Side-chain replacements in an antibody Fv directed at a Vagococcus DUF2922 protein

The starting design is an antibody Fv that sits across a helix and neighbouring strands of its target, a DUF2922 domain-containing protein from Vagococcus. All structures and binding effects described here are computed predictions, not experimental findings.

Target: MKLLKMYFFNEDGQPTSIIPRIEHKNLTAEQVRLFMEQLIELELFYHKGQQKFATIDKAKYVDTKVTHLF

Starting design: VH: EVQLVESGGGVVQPGRSLRLSCAASGFTFSDNEMHWVRQAPGKGPEWVAVIWDDEGNKHSADSVKGRFTISRDNSFNTLYLQMNSLGPEDTAVYYCARLPLLRDEDDDDDDFNFWGQGTLVTVSS VL: QSVLTQPPSVSGAPGQRVTISCTGSSSNRFRGALIHWYQQLPGRAPKLLIFDNYRRPSGVPDRFSGSKSGTSASLAITGLQTEDEAYYYCQSSSLLTRRFVFGGGTKVTVL

Folding the sequences together gives this model.
Amino acid sequence: MKLLKMYFFNEDGQPTSIIPRIEHKNLTAEQVRLFMEQLIELELFYHKGQQKFATIDKAKYVDTKVTHLF
Amino acid sequence: EVQLVESGGGVVQPGRSLRLSCAASGFTFSDNEMHWVRQAPGKGPEWVAVIWDDEGNKHSADSVKGRFTISRDNSFNTLYLQMNSLGPEDTAVYYCARLPLLRDEDDDDDDFNFWGQGTLVTVSS
Amino acid sequence: QSVLTQPPSVSGAPGQRVTISCTGSSSNRFRGALIHWYQQLPGRAPKLLIFDNYRRPSGVPDRFSGSKSGTSASLAITGLQTEDEAYYYCQSSSLLTRRFVFGGGTKVTVL
């Protein structure tokens, strides 16, 4: 299962991340970067009164393979 | 290694036009967005324009919009800047550059930022 | 023309720490941007020191460091050396706005 994971820092400089629930197509690096900039500009995500997504770090597609042993 | 060589600068009178060229080598030019950046004497750099690998995807600074056009020829690894209606405020060294953008943290290639030596444009009566 | 605000100059003795601030004219657009830092010696093109807020290119000493908050970015130089005397520029990069704005620059003087 291939999931987009977006990494940020909060206002205190601590790492944060989100896996958006979006039906996908493989987004390009440009599309993902643009989406992350938009999330920050909305200023809608808070944890304990601080912005959860304050600065951009990176983004990856994470592909998980499950192998059943029995 | 990576080289960016600007040409086409010179002294021109106000209202005239110039076309700058930048010859690129040592990297895959067609895969990269490219920029023009200028620096007036005694001032900091000023971003002028960007063009993506798709020649239609481009954007210019408000200070030059409508007068300057960035373009590229991927067959000849060449970046261009057409400068029309030049004024004294356009006097600067013009750099062809690859600026940091869309960098993968796992990429161990450190050749993602390059500047040419620049070409001087002087707009003078 | 949008210019990021930097102090015109900072100074320090050899071995000291100096910091250079970089602030945007609009905090919301600055918040989403990635910030890069350049060193410029006289007669040379700028050289990248810090990209993507805090990352260092290979070959840049770890005494150079960057940080960013929502409204400002900072370049720190520790263990200041005489060869660090130069101009330093911040640059914001935003795909949302398609703008790549430079700061006005800071002269670092080593006393």

Binder residues carry H: (heavy chain) or L: (light chain), and target residues have no prefix; numbering is sequential along each chain. CDR-L3 lies against the helix, where L:Leu95 and L:Leu96 pack and hydrogen bonds reach Arg33 and Glu37. In CDR-L1, L:Leu34 rests on Arg33 and Ile56, while CDR-L2 engages Asp57. CDR-H3 contributes H:Leu102 and H:Glu105. Each candidate is made from, and compared with, the best design so far, called the parent sequence.

1. On this prediction, H:Glu55Gly, H:Leu102Val and H:Glu105Asp would leave binding about the same. The smaller valine keeps Ala29 and Glu30 but loses Arg33, and the shorter aspartate gives up the Lys58 salt bridge. H:55 makes no steady contact. A new hydrogen bond from L:Asn53 to the Ile56 backbone may compensate.

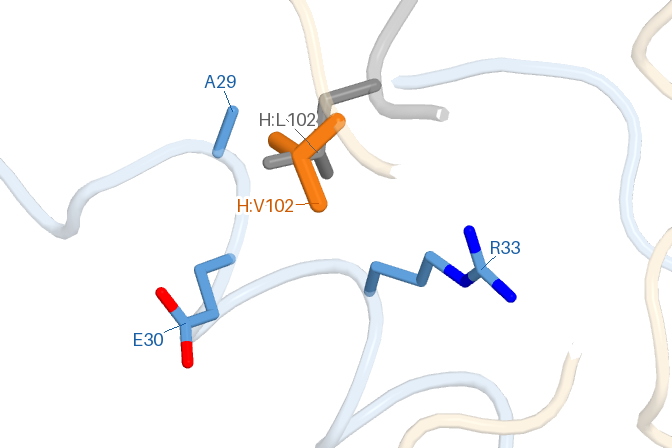
H:Leu102Val beside Ala29, Glu30 and Arg33, with the old side chain gray, the new one orange and target residues blue. In every panel, a dashed line is a polar contact in that particular model; the text counts only contacts that most of the models share.

2. After L:Leu34Gln, L:Ser93Val and L:Ser94Asn, predicted binding is greatly reduced. In the parent sequence, the leucine spans Arg33 and Ile56, the L:Ser93 backbone bonds to Arg33, and L:Ser94 bonds to Glu37. The candidate cannot be placed reliably, so a mismatch between polar glutamine and nonpolar Ile56 is only a possibility.

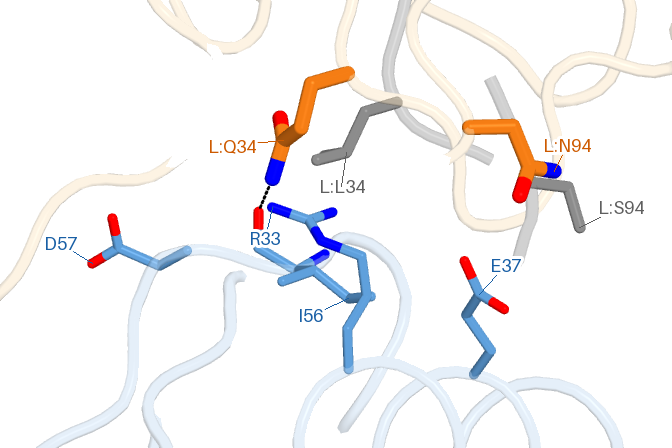
L:Leu34Gln and L:Ser94Asn with Arg33, Glu37, Ile56 and Asp57.

3. With H:Leu102Arg, L:Arg31Asn and L:Leu34Tyr, modelled binding goes down sharply. No dependable arrangement emerges. Neutral asparagine cannot reproduce the salt bridge from L:Arg31 to Glu43, and tyrosine may be too bulky for the leucine's place against Arg33 and Ile56.

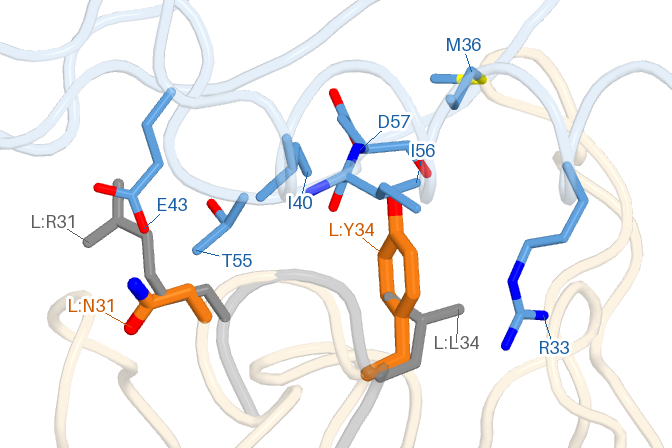
L:Arg31Asn and L:Leu34Tyr, overlaid on the parent pose, near Arg33, Glu43 and Ile56.

4. If H:Glu105Asp, L:Leu34Pro and L:Leu96Ile are introduced, the target is expected to find the Fv a looser partner. Its position becomes uncertain. Proline may distort CDR-L1, and isoleucine, which branches nearer the backbone, may disturb the packing of L:Leu96 on the target's Leu34, Glu37, Gln38 and Glu41.

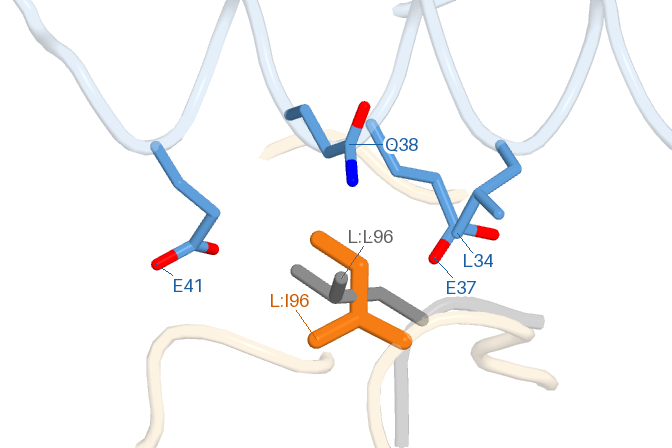
L:Leu96Ile beside the target's Leu34, Glu37, Gln38 and Glu41.

5. For H:Glu55Gly, H:Asp104Thr and L:Arg29Phe, the computed effect on binding is unfavorable. Neither heavy-chain residue has a steady partner in the parent sequence, and L:Arg29 bonds to Glu41 through its backbone. With no trustworthy structure for the candidate, the contacts do not explain the loss.

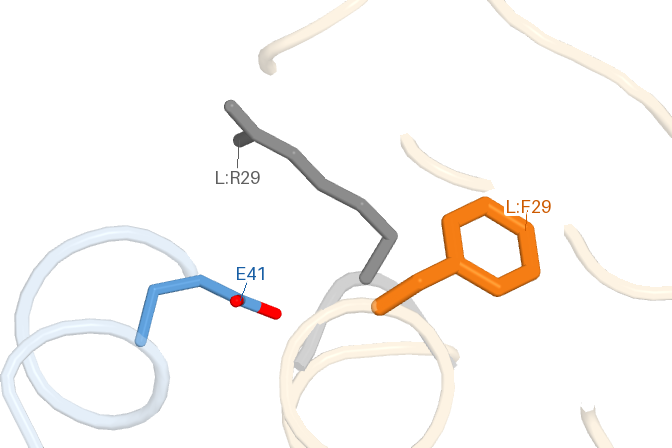
L:Arg29Phe, overlaid on the parent pose, beside Glu41.

6. The H:Leu101His, H:Glu105Asp and L:Asn53Ser candidate, set against the parent sequence, is a weaker predicted binder. Histidine loses the leucine's glancing contact with Arg33, and serine still brushes Thr55 but no longer Ile56. Aspartate retains the Lys58 salt bridge without the glutamate's packing. These small losses may add up.

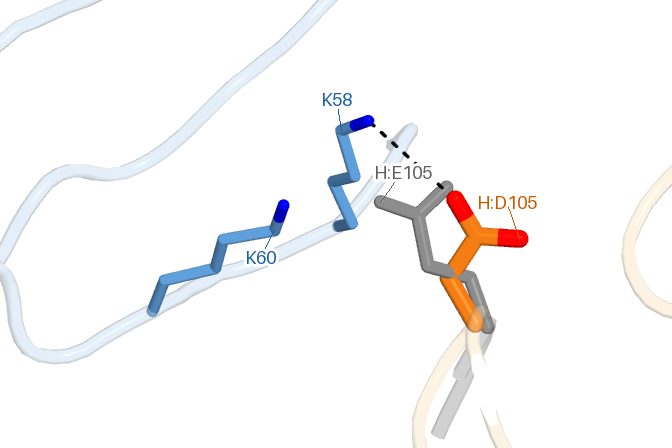
H:Glu105Asp with Lys58 and Lys60.

7. As modelled, H:Leu102Glu, L:Leu34Tyr and L:Ser94His would make binding much weaker. The complex is too uncertain to show new contacts. Glutamate would bring negative charge to a position beside Glu30, histidine may forfeit the serine's bond to Glu37, and the leucine against Arg33 and Ile56 is again removed.

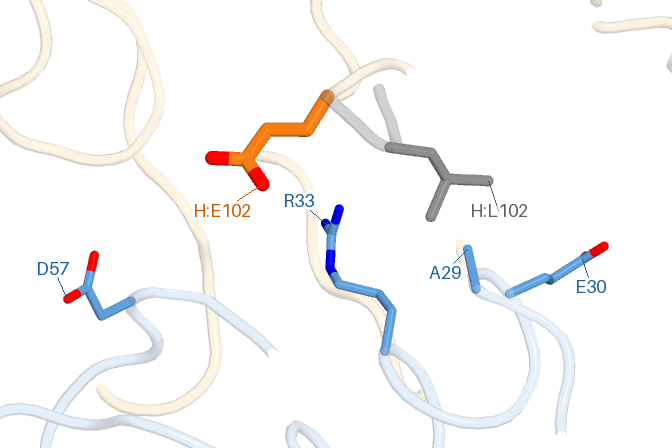
H:Leu102Glu, overlaid on the parent pose, near Ala29, Glu30 and Arg33.

8. Predicted binding after H:Asn32Tyr, H:Glu105Asp and L:Tyr54Arg is essentially unchanged. Arginine preserves the tyrosine's packing on Phe9 and turns its hydrogen bond with Asp57 into a salt bridge. Aspartate leaves Lys58 to rest on Lys60, so gain and loss may cancel. H:32 stays clear of the target.

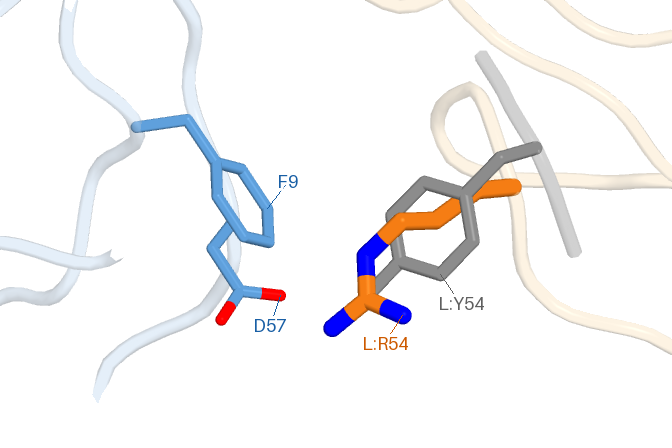
L:Tyr54Arg with Phe9 and Asp57.

9. With L:Arg29Phe, L:Phe30Gly and L:Gly32Ala, computed binding stays about where it is. Glycine only grazes the helix, whereas alanine, with its added methyl group, packs against Glu37, Ile40 and Glu41. Possibly offsetting this, L:29 loses its backbone bond to Glu41 and framework L:Lys68 leaves Thr55. L:30 has no lasting contact either way.

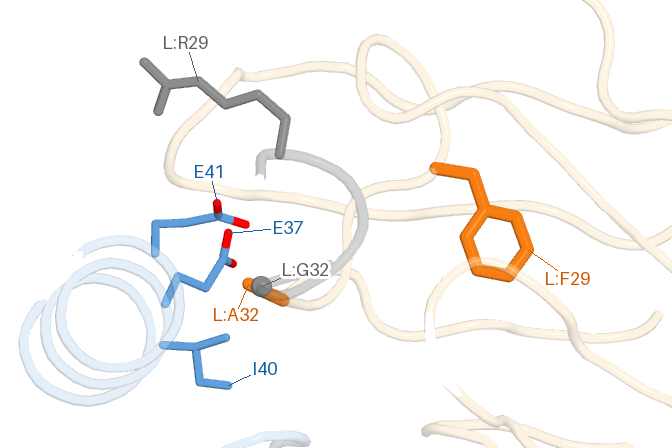
L:Gly32Ala and L:Arg29Phe beside Glu37, Ile40 and Glu41.

10. If H:Asn57Ser, H:Leu102Arg and L:Gly32His are built in, the target is predicted to find an about equally good partner. Arginine trades contact with Ala29 and Arg33 for a Glu30 salt bridge, histidine lies on the helix and bonds to Glu41, and H:57 remains unengaged. Losing the H:Glu105 salt bridge to Lys58 and the packing of L:Leu96 on Glu37 may balance these gains.

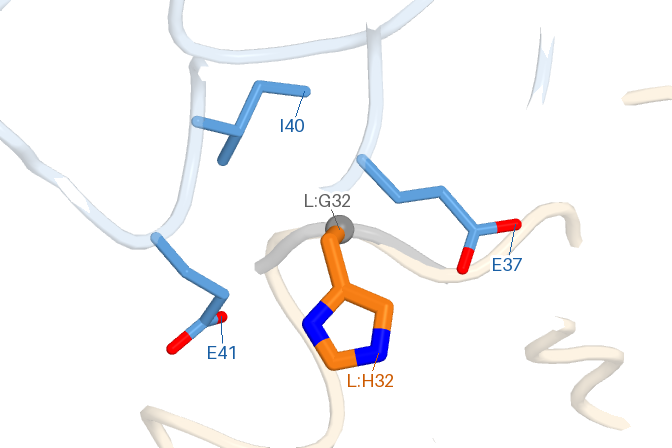
L:Gly32His with Glu37, Ile40 and Glu41.

11. For H:Asn57Asp, H:Arg103Tyr and H:Asp104Phe, the predicted effect on binding is favorable. None of the original residues holds a steady contact, nor does the new aspartate. Tyrosine now lies against Lys58 and pairs backbone to backbone with Ala59, while phenylalanine covers Ala29, Val32, Ala59 and Tyr61. Burying this largely nonpolar patch between helix and strand plausibly explains the gain, although no replacement is isolated. Nearby, H:Leu101 takes over Ala29 from H:Leu102, and H:Trp52 and H:Asp53 approach Glu30. All three replacements enter the parent sequence.

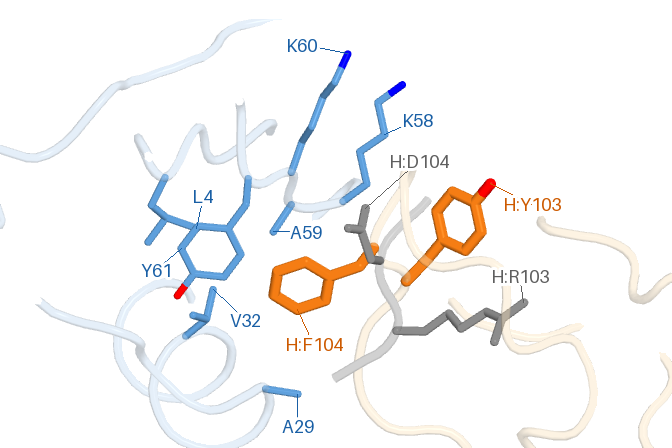
H:Asp104Phe and H:Arg103Tyr near Ala29, Val32, Lys58, Ala59 and Tyr61, with the old binder overlaid on the new pose.

12. The H:Asp53Asn, L:Arg31Ser and L:Leu34Gln candidate is a far weaker predicted binder than its parent sequence. It adopts no reliable orientation. Asparagine would remove a like charge near Glu30, but any relief seems outweighed by replacing the arginine that holds Glu43 and Gln51 and the leucine that meets Arg33 and Ile56.

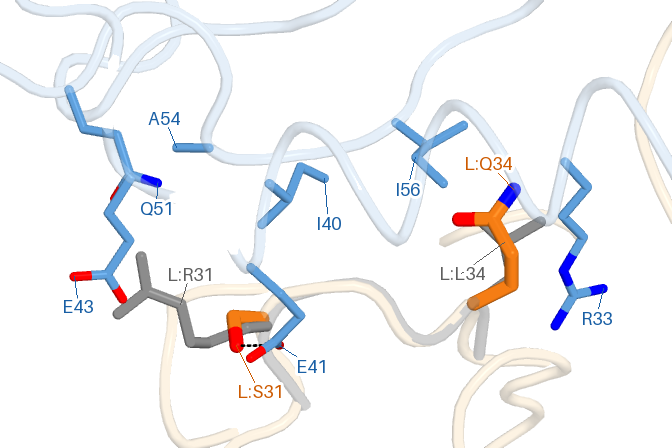
L:Arg31Ser and L:Leu34Gln with Arg33, Glu43, Gln51 and Ile56.

13. On this prediction, H:Glu105Ile, L:Arg55Glu and L:Ser94His would weaken binding. Isoleucine loses the glutamate's salt bridge to Lys58 and backbone pairing with Ala59, and charge reversal at L:55 removes the Asp57 salt bridge. Histidine rests on Glu37 without the serine's hydrogen bond. New CDR-L1 bonds to Glu43 and Ile56 apparently fail to compensate.

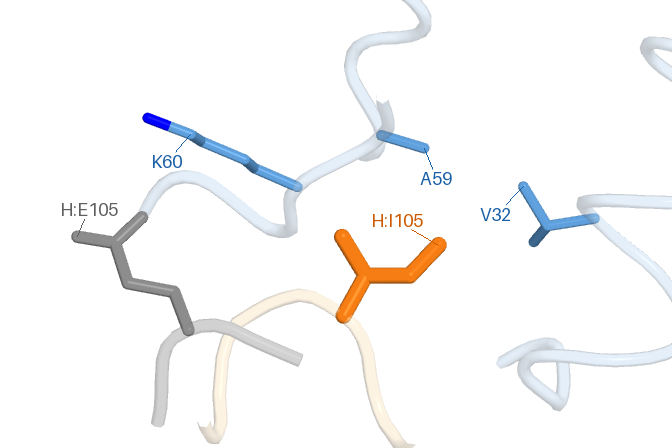
H:Glu105Ile near Val32, Ala59 and Lys60, with the old binder overlaid on the new pose.

14. After H:Tyr103Phe, L:Leu95Ile and L:Leu96Ile, expected binding is greatly reduced. The changes look conservative, yet no convincing complex results. Both leucines lie along the helix and bond to Glu37 through their backbones, a geometry that adjacent β-branched residues may upset. A role for the missing tyrosine hydroxyl cannot be excluded.

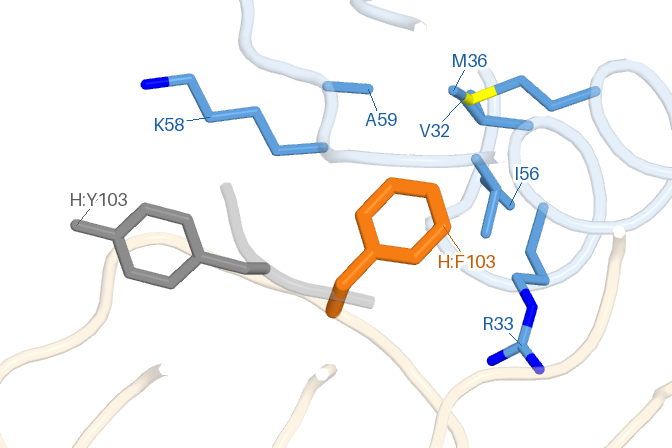
H:Tyr103Phe with Val32, Arg33, Lys58 and Ala59.

15. With H:Glu33Leu, L:Gly32Ala and L:Tyr54Arg, modelled binding goes up. Leucine replaces an unengaged acid and packs on Glu30 as H:Trp52 withdraws, perhaps easing charge repulsion. Alanine again fits against Glu37, Ile40 and Glu41, and arginine forms a salt bridge with Asp57 while losing Phe9. Both light-chain replacements appear earlier in neutral combinations, so individual credit is uncertain. All three are carried forward.

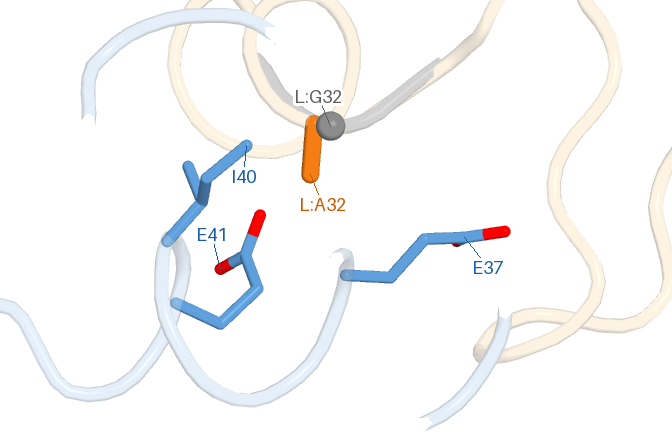
L:Gly32Ala beside Glu37, Ile40 and Glu41.

16. If L:Asn28Tyr, L:Arg29Lys and L:Arg55Asp are introduced, the target is predicted to find a much looser partner. L:Asn28 and L:Arg29 only skim the surface, which makes L:55 the likelier cause: aspartate faces Asp57 with a like charge where arginine forms a salt bridge. H:Tyr103 also loses Lys58, and H:Asp106 its salt bridge to Lys60.

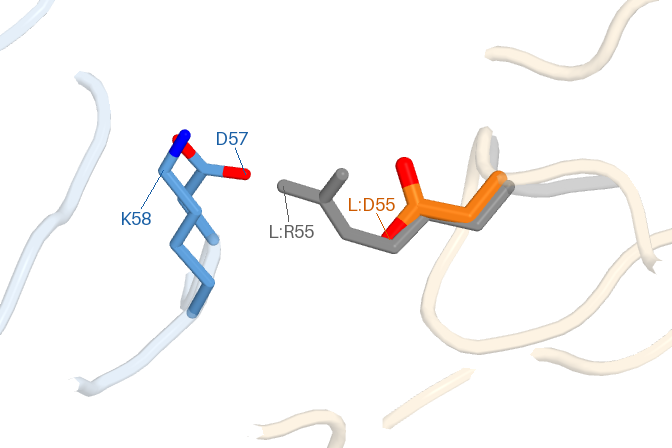
L:Arg55Asp with Asp57 and Lys58.

17. For H:Leu101Tyr, H:Leu102Tyr and L:Ser93Asn, the computed effect on binding is strongly unfavorable. H:101 loses Ala29, Glu30 and its backbone bond to Arg33, while H:102 exchanges Val32, Arg33 and Met36 for Ala29 alone. The rings may be too large to lie where the leucines do. Asparagine keeps only the backbone part of the serine's bonding to Arg33.

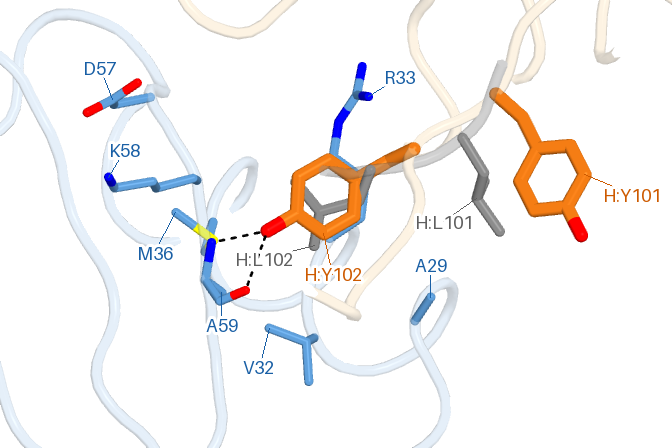
H:Leu102Tyr and H:Leu101Tyr near Ala29, Val32, Arg33 and Met36.

18. The H:Leu33Tyr, H:Phe104Leu and L:Arg29Tyr candidate, set against the parent sequence, is a much weaker predicted binder. H:33 loses Glu30, and leucine at H:104 keeps Ala29 and Ala59 but misses Val32 and Tyr61, suggesting that it underfills the patch. Neighbouring CDR-H3 residues also lose packing, while L:29 still only brushes Glu41.

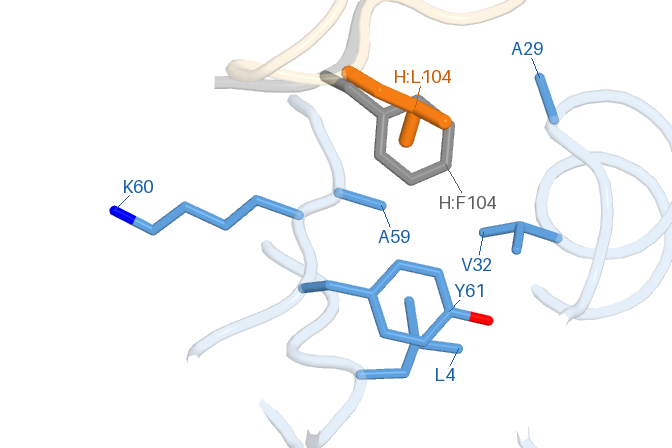
H:Phe104Leu with Ala29, Val32, Ala59 and Tyr61.

The best design overall is candidate 15, which carries H:Glu33Leu, H:Asn57Asp, H:Arg103Tyr, H:Asp104Phe, L:Gly32Ala and L:Tyr54Arg. It is predicted to bind far better than the starting design, with moderate confidence in the modelled interface.

Final design: VH: EVQLVESGGGVVQPGRSLRLSCAASGFTFSDNLMHWVRQAPGKGPEWVAVIWDDEGDKHSADSVKGRFTISRDNSFNTLYLQMNSLGPEDTAVYYCARLPLLYFEDDDDDDFNFWGQGTLVTVSS VL: QSVLTQPPSVSGAPGQRVTISCTGSSSNRFRAALIHWYQQLPGRAPKLLIFDNRRRPSGVPDRFSGSKSGTSASLAITGLQTEDEAYYYCQSSSLLTRRFVFGGGTKVTVL

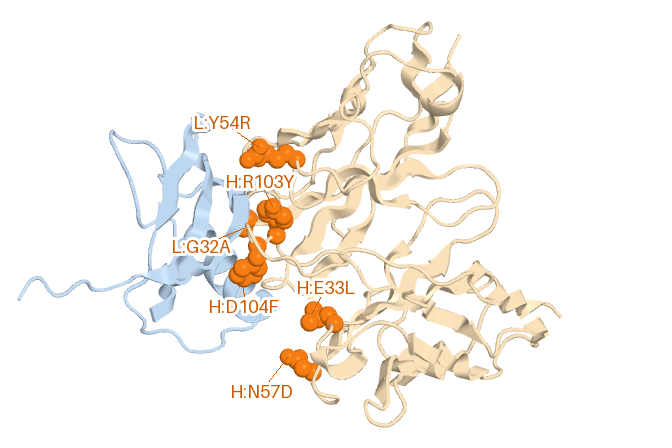
The whole final complex, with the target pale blue, the binder pale orange and side chains that differ from the start as orange spheres.

The predictions favor a binder that packs nonpolar side chains along the target's helix and matches the charges on the adjacent strand, although grouped replacements make each positional preference an inference. In CDR-H3, this means leucines at H:101 and H:102, tyrosine at H:103 against Lys58, and phenylalanine at H:104 reaching Val32 and Tyr61. Elsewhere on the helix, the favored set is leucine at H:33, L:34, L:95 and L:96, alanine at L:32, and serines at L:93 and L:94 bonding to Arg33 and Glu37. Arginines at L:54 and L:55 complement Asp57, L:Arg31 pairs with Glu43, and acids at H:105 and H:106 meet Lys58 and Lys60.

The predictions disfavor combinations that put an acid at L:55, isoleucine in place of the CDR-L3 leucines, tyrosines at H:101 and H:102, or a smaller side chain at H:104. They also argue for leaving L:Leu34 alone, since every candidate that replaces it is predicted to bind less well.